# Mutating a minibinder against Cas2

The target is the CRISPR-associated endoribonuclease Cas2 from Bacillota.

Target sequence: MFVIVAYDVSSSRGTKIMKICRKYLHHVQKSVFEGTITEAKLKQLQRELKNTLIPDLDKVSIYCLDSIKYASKIQIGAVEDMDIFL

Starting binder sequence: SMEEIMERVYNRAVEEGVDAGFELVEEIIEEFVKKGIPQSKIDMALVILAIVLRQVAIRKLGMSPEEAKKEIDKEYAILERKVKELIKKALSQ

Predicted starting complex, target first:
């Protein structure tokens, strides 16, 4: 499946999150990664991110584009208090 | 939601081409600036939407990966600069 990972974390954890993402995906711009990944590798990526981030502060969104037309979202860490992309 | 925005941009590009997709992205970015969305989040959204358009170009419109990258990177740079200009203008008011 094709995935896009976007994260919003403190600068102190940014390097560690980037190093985790770089093991599975390609860095695009800013805090965004992309690539084709298996479900098994995606679950492994999610475990590493969960083990590293601070749930109340760090935000990681994973957009899964199986058909590119329809994206599903996996949210790790803090949830946006409001949907700023209305 | 970001997912709904991605679907809108995908559909526009499949139906009317990548240029029309970027026109829609520009409209969305202008709305984000008007709503006061922070630049860092607007920049992140722009990256995500550029990725969607590149994938449409390759998978649906038959562009080579190299041609798609050149076209998408060019339009991305234009919009990134526009975001900075729009935010600077909004802050001066």
């Amino acid at each position: 499946m094709f995935v896009i990972v976007a994260y919003d974390v403190s600068s102190s954890r940014g390097t560690k999150i980037m190093k985790i993402c770089r093991k599975y995906l390609h860095h695009v711009q800013k805090s965004v990664f992309e690539g084709t990944i298996t479900e098994a590798k995606l679950k492994q990526l999610q475990r590493e991110l969960k083990n590293t981030l601070i749930p109340d502060l760090d935000k990681v969104s994973i957009y899964c584009l199986d058909s590119i037309k329809y994206a599903s979202k996996i949210q790790i860490g803090a949830v946006e208090d409001m949907d700023i992309f209305l | 939601s970001m997912e709904e925005i991605m679907e809108r941009v995908y559909n526009r590009a499949v139906e009317e081409g990548v240029d029309a997709g970027f026109e829609l992205v520009e409209e969305i970015i202008e709305e984000f600036v008007k709503k006061g969305i922070p630049q860092s989040k607007i920049d992140m959204a722009l990256v995500i939407l550029a990725i969607v358009l590149r994938q449409v170009a390759i998978r649906k419109l038959g562009m080579s990966p190299e041609e798609a990258k050149k076209e998408i990177d060019k339009e991305y740079a234009i919009l990134e600069r526009k975001v900075k200009e729009l935010i600077k203008k909004a802050l001066s008011q």

All structures here are computed rather than measured, so every effect on binding is a prediction.

## Trial 1: Tyr10Arg

Binder Tyr10, in helix 1, rests against target Ile68 and Lys69. The Tyr10Arg change is predicted to help binding, and this design becomes the incumbent, the base for further mutations.

Arg10 lies against target Tyr70 instead. A flexible, charged side chain may suit this loop better than a rigid ring.

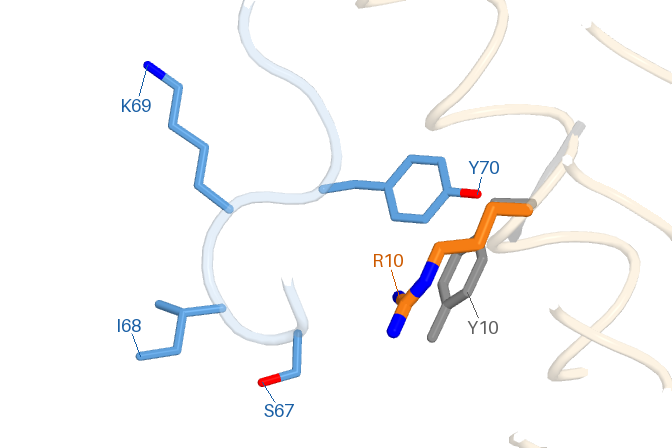
Tyr10Arg, with the old side chain gray, the new one orange and target Ser67 to Tyr70 blue. Here and below, any dashes link polar atoms that lie close in one sampled model; only those that persist from model to model count as bonds in the text.

## Trial 2: Arg54Tyr

Binder Arg54, in helix 3, forms a salt bridge with target Glu34. Think of Arg54Tyr as a large downgrade to predicted binding.

Tyr54 finds no lasting contact with the target. A neutral ring cannot replace the charge pair, which probably explains much of the loss.

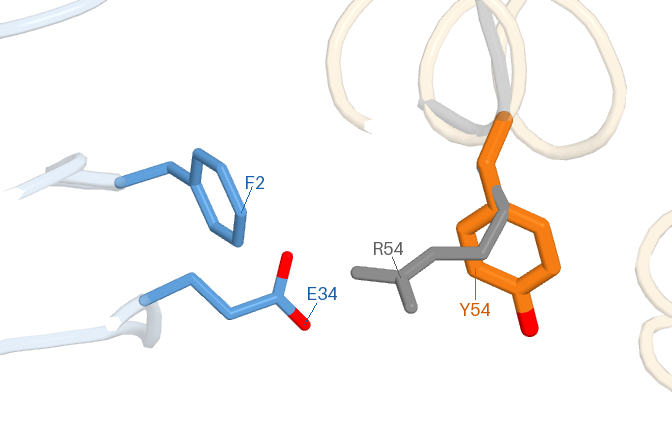
Arg54Tyr beside target Phe2 and Glu34.

## Trial 3: Ala45Ile and Glu80Gly

Binder Ala45, in helix 3, grazes target Phe85, while binder Glu80, in helix 4, grazes target Gln29 and Lys30. With Ala45Ile and Glu80Gly, the design is predicted to be a poorer binder than the incumbent.

Ile45 meets target Phe85 more fully, but Gly80 has no steady partner. Glycine may destabilize its helix, or isoleucine may crowd the interface; the pair leaves this unresolved.

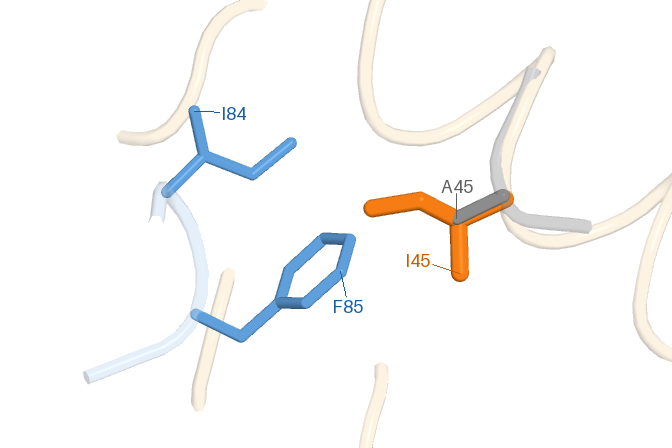
Ala45Ile beside target Ile84 and Phe85.

## Trial 4: Ile51Asp and Gln55Met

In binder helix 3, Ile51 sits among target Phe2, Ile4, Val28 and Glu34, and Gln55 touches the same Phe2. The binder bearing Ile51Asp and Gln55Met falls far below the incumbent in predicted binding.

Met55 keeps its predecessor's contact, but Asp51 loses target Phe2 and Ile4 and brings a negative charge near Glu34. Charge repulsion and a carboxylate in a hydrophobic patch are plausible causes, though Met55 may contribute.

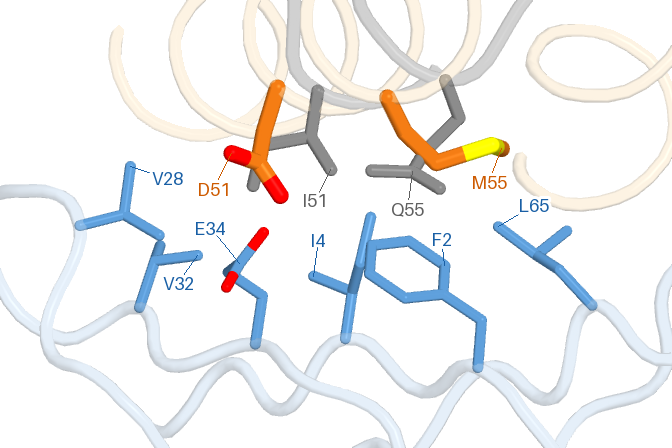
Ile51Asp and Gln55Met with target Phe2, Ile4, Val28 and Glu34.

## Trial 5: Phe32Ile

Binder Phe32, in helix 2, leans on target Phe85. Bearing Phe32Ile, the binder is expected to bind with about the same strength, so the incumbent stays.

Ile32 still reaches target Phe85, suggesting that this contact does not require an aromatic ring.

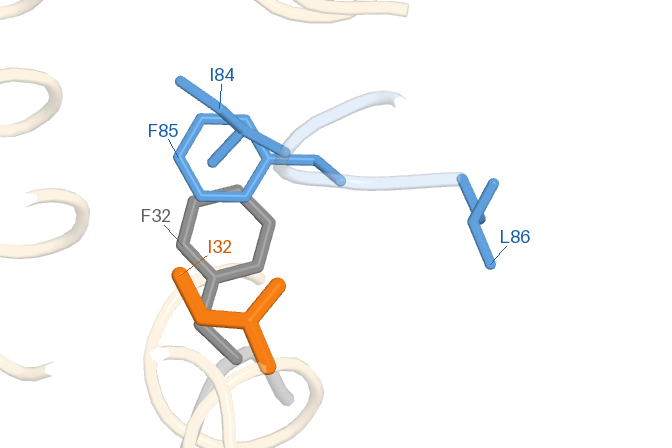
Phe32Ile beside target Ile84, Phe85 and Leu86.

## Trial 6: Glu4Lys

Binder Glu4, in helix 1, only brushes target Leu86. The Glu4Lys change is roughly neutral for predicted binding and is not kept.

Lys4 makes no persistent target contact. The position seems too peripheral for a charge reversal to matter.

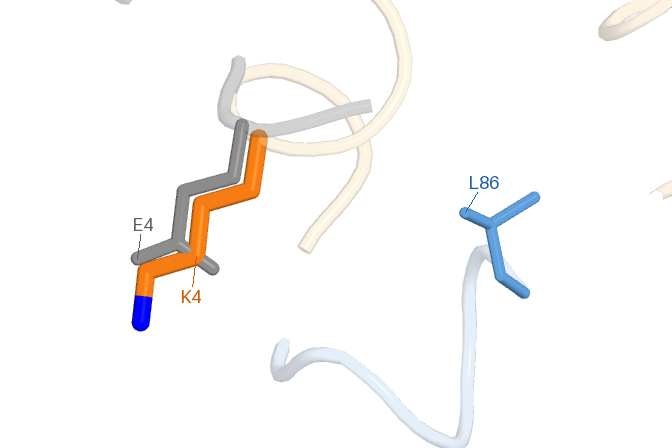
Glu4Lys near target Leu86.

## Trial 7: Arg54Met

This mutation again replaces binder Arg54, the salt bridge partner of target Glu34. Think of Arg54Met as a downgrade to modeled binding.

Met54 holds no steady contact with the target. Methionine is long and flexible like arginine, so the missing charge is the likely problem.

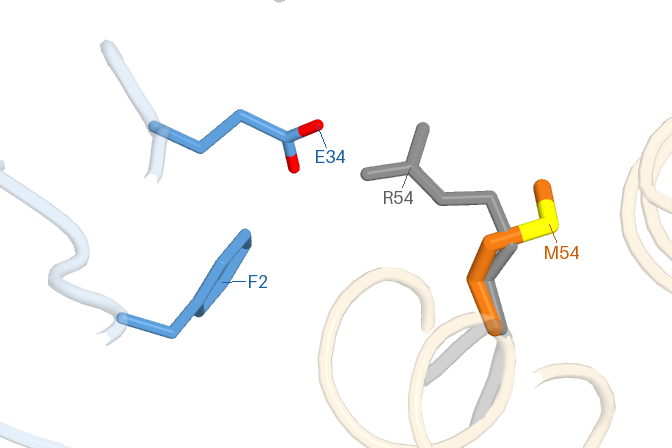
Arg54Met beside target Phe2 and Glu34.

## Trial 8: Arg10Phe

Binder Arg10, carried forward from trial 1, contacts target Tyr70. Arg10Phe gives what is predicted to be a poorer binder than the incumbent.

Phe10 returns to target Ile68 and Lys69, the partners of the original tyrosine. Both rings trail arginine, supporting the inference that flexibility or charge is useful here.

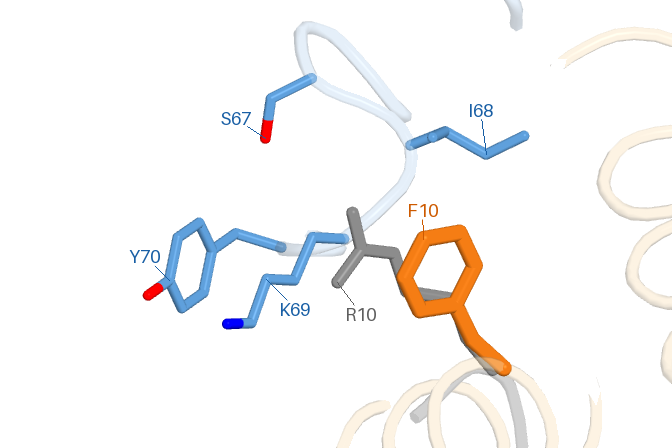
Arg10Phe beside target Ile68, Lys69 and Tyr70.

## Trial 9: Met6Phe

Binder Met6, in helix 1, nestles against target Tyr63, Tyr70 and Ala71. The binder bearing Met6Phe underperforms the incumbent in the predictions.

Phe6 trades target Tyr70 for Leu65, and binder Glu3 loses target Tyr63. Although new contacts appear elsewhere, a rigid ring may fit this site less well than pliable methionine.

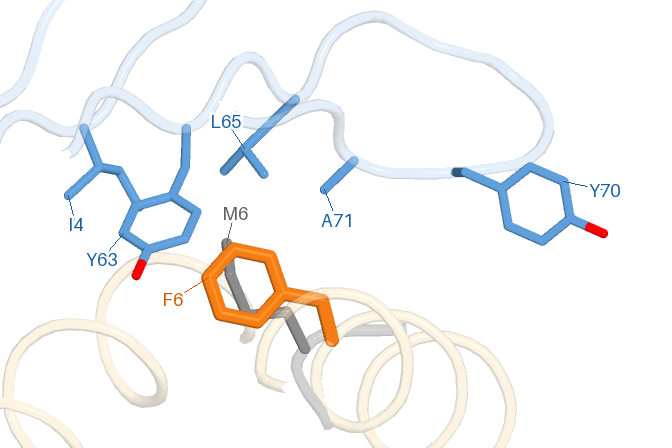
Met6Phe with target Tyr63, Leu65, Tyr70 and Ala71.

## Trial 10: Ile5Leu and Met6Gly

In binder helix 1, Ile5 touches target Phe85, and Met6 touches target Tyr63, Tyr70 and Ala71. Bearing Ile5Leu and Met6Gly, the binder is predicted to bind far less strongly.

Leu5 has no stable target contact, and Gly6 merely skims target Tyr70. Lost hydrophobic packing at both positions, perhaps with a helix loosened by glycine, could explain the drop.

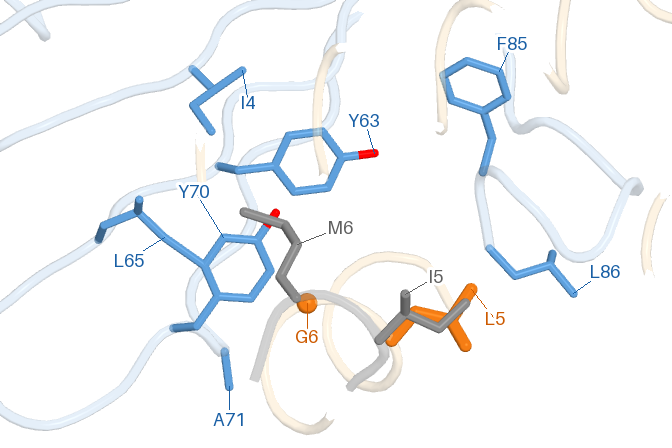
Ile5Leu and Met6Gly with target Tyr63, Tyr70, Ala71 and Phe85.

## Trial 11: Phe32Met and Met44Gln

Binder Phe32 contacts target Phe85, and binder Met44, in helix 3, contacts target Ala6. Together, Phe32Met and Met44Gln help predicted binding, and both join Arg10 in the new incumbent.

Met32 retains target Phe85, whose backbone gains a hydrogen bond from binder Lys35. Gln44 touches target Ala6 and Val32 and hydrogen bonds to the backbone of target Tyr7 and Lys30. Its amide can both donate and accept hydrogen bonds, a plausible advantage over methionine, but neither mutation is tested alone.

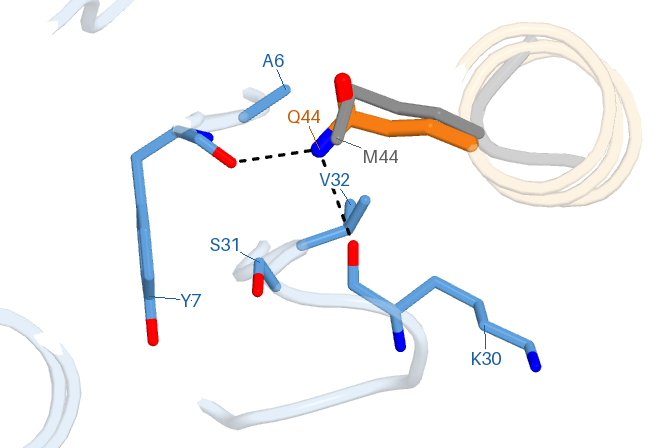
Met44Gln with target Ala6, Tyr7, Lys30 and Val32.

## Trial 12: Gln44Met and Ile51Tyr

Binder Gln44 bonds to the target backbone, while binder Ile51 sits among target Phe2, Ile4, Val28 and Glu34. Think of Gln44Met with Ile51Tyr as a severe downgrade to predicted binding.

The binder cannot be placed reliably on the target, so its contacts are unknown. Methionine lacks the amide and tyrosine may be too bulky, but these explanations rest on chemistry alone.

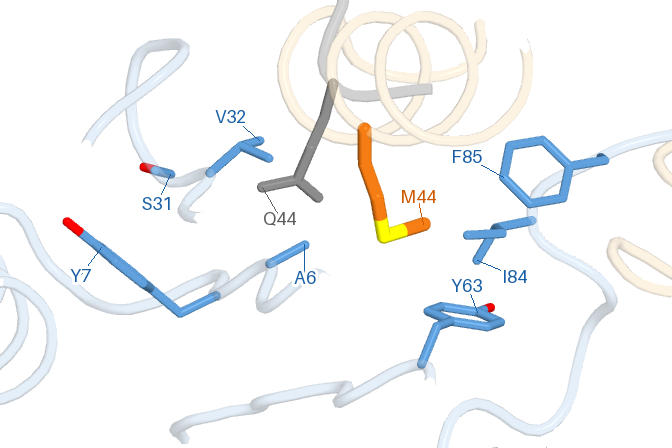
Gln44Met with target Ala6, Tyr7, Ser31 and Val32.

## Trial 13: Met6Trp and Ile37Tyr

Binder Met6 now touches target Tyr63 and Ala71, and binder Ile37, in a loop, touches target Phe85. Met6Trp with Ile37Tyr is expected to make a much poorer binder than the incumbent.

Trp6 spreads over target Ile4, Tyr63, Leu65 and Tyr70, while Tyr37 meets target Met82 and hydrogen bonds to the Phe85 backbone. However, binder Glu3, Arg10 and Lys35 lose contacts, suggesting that the large rings displace their neighbors.

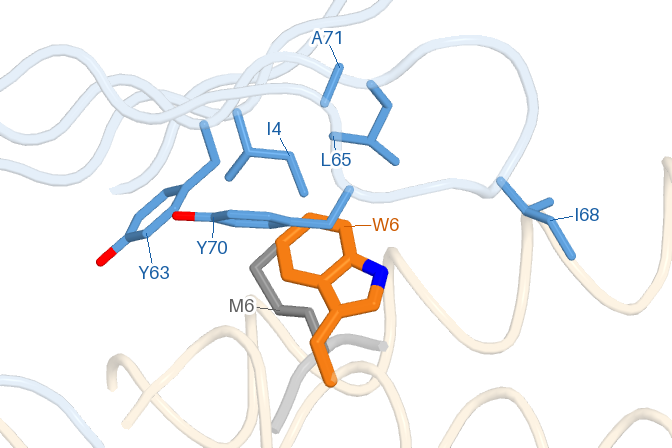
Met6Trp with target Ile4, Tyr63, Leu65 and Tyr70.

## Trial 14: Glu3Phe

Binder Glu3, in helix 1, lies against target Tyr63, Ala71 and Lys73. The binder bearing Glu3Phe performs about like the incumbent in the predictions and is not adopted.

Phe3 keeps those partners and adds target Ser72, while binder Arg10 shifts from target Tyr70 to Ile68. Gains and losses across the interface may cancel.

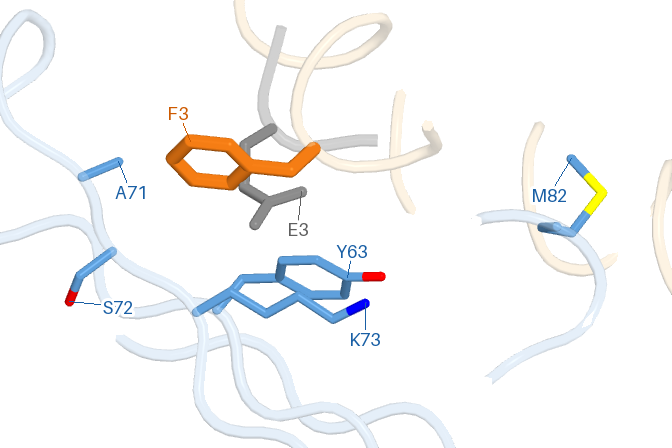
Glu3Phe with target Tyr63, Ala71, Ser72 and Lys73.

## Trial 15: Lys41Asn and Arg54Glu

In binder helix 3, Lys41 forms salt bridges with target Asp8 and Glu80, despite lying near target Lys59, and Arg54 pairs with target Glu34. Bearing Lys41Asn and Arg54Glu, the binder is predicted to bind less strongly.

Asn41 only grazes target Met82, and Glu54 faces the like charge of target Glu34. Losing salt bridges at both sites is the probable cause.

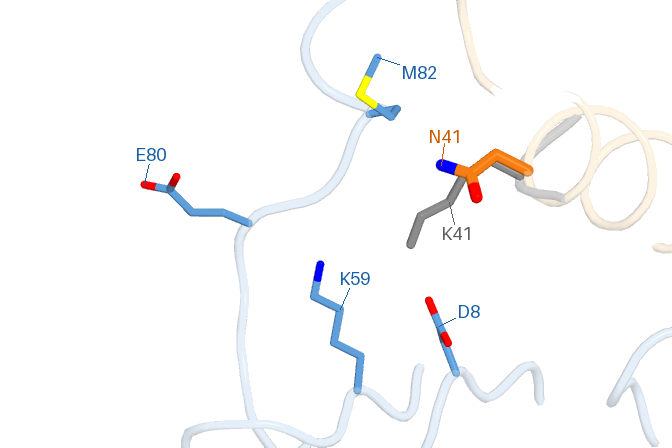
Lys41Asn with target Asp8, Lys59, Glu80 and Met82.

## Trial 16: Met6His and Lys41Glu

Binder Met6 rests on target Tyr63 and Ala71, and binder Lys41 pairs with target Asp8 and Glu80. The combined Met6His and Lys41Glu change hurts predicted binding.

His6 keeps only target Tyr63, while Glu41 loses the salt bridges and sits near negatively charged target Asp8. Poorer packing, repulsion or both may be responsible.

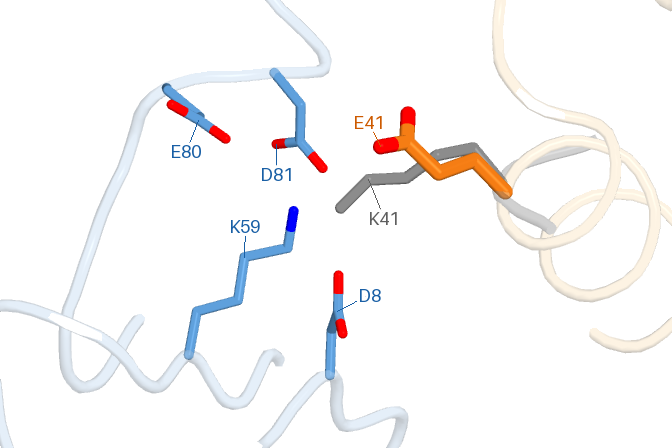
Lys41Glu with target Asp8, Lys59 and Glu80.

## Trial 17: Gln44Met and Ile51Leu

Binder Gln44 bonds to the backbone of target Tyr7 and Lys30, and binder Ile51 contacts target Phe2, Ile4, Val28 and Glu34. The binder bearing Gln44Met and Ile51Leu greatly underperforms the incumbent in modeled binding.

Met44 touches target Ala6 and Met82 without those hydrogen bonds, Leu51 loses target Phe2, and binder Asp43 and Val47 also lose contacts. Helix 3 may seat less well, though the effect cannot be assigned to either mutation.

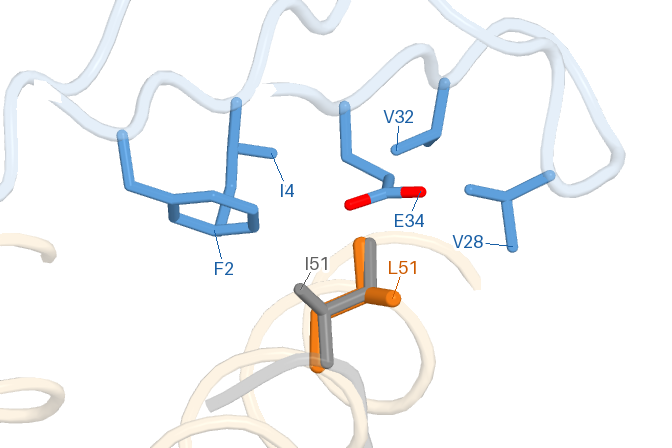
Ile51Leu with target Phe2, Ile4, Val28 and Glu34.

## Trial 18: Met2Gln

Binder Met2, in helix 1, leans on target Tyr63. Met2Gln yields a poorer predicted binder than the incumbent.

Gln2 hydrogen bonds to target Tyr63 and Lys73 and touches target Asp83 and Phe85, while binder Glu3, Lys35 and Val52 give up existing contacts. The contacts do not clearly explain the result; stripping water from the amide may cost more than its bonds repay.

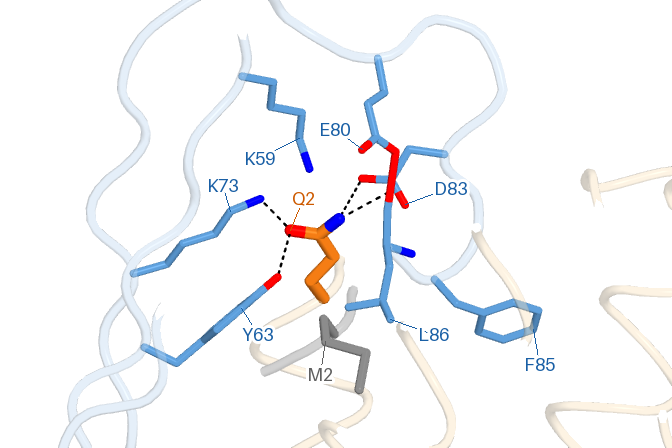
Met2Gln with target Tyr63, Lys73, Asp83 and Phe85.

## What Cas2 wants from a binder

The best design comes from trial 11. It carries Tyr10Arg, Phe32Met and Met44Gln and is predicted to bind far better than the starting design.

Final binder sequence: SMEEIMERVRNRAVEEGVDAGFELVEEIIEEMVKKGIPQSKIDQALVILAIVLRQVAIRKLGMSPEEAKKEIDKEYAILERKVKELIKKALSQ

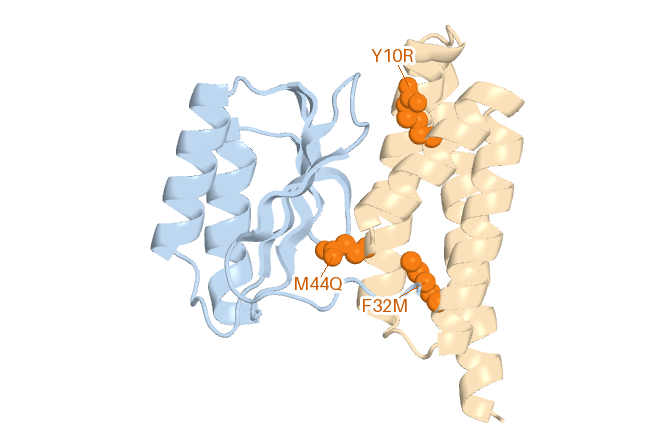
The final complex, with the target pale blue, the binder pale orange and the mutated side chains as orange spheres.

The predictions favor a binder whose helix 3 combines hydrophobic packing with matched polar groups. Binder Val47, Ile48 and Ile51 cover the patch formed by target Phe2, Ile4, Val28 and Val32. Positive side chains flank them: binder Arg54 pairs with target Glu34, and binder Lys41 with target Asp8 and Glu80. An amide at binder position 44 engages the target backbone. Single mutations support Arg54, whereas the evidence for positions 41, 44 and 51 comes from pairs.

In binder helix 1, the predictions favor methionine at positions 2 and 6 and arginine at 10, while positions 3 and 4 appear more tolerant. Binder position 32 accepts several hydrophobic side chains against target Phe85.

The predictions disfavor rings at binder positions 6 and 10, loss of the positive charge at 54, and designs that put acidic side chains near target Asp8 or Glu34 or glycine in the helices. Added contacts do not ensure better predicted binding, particularly when neighboring residues lose theirs.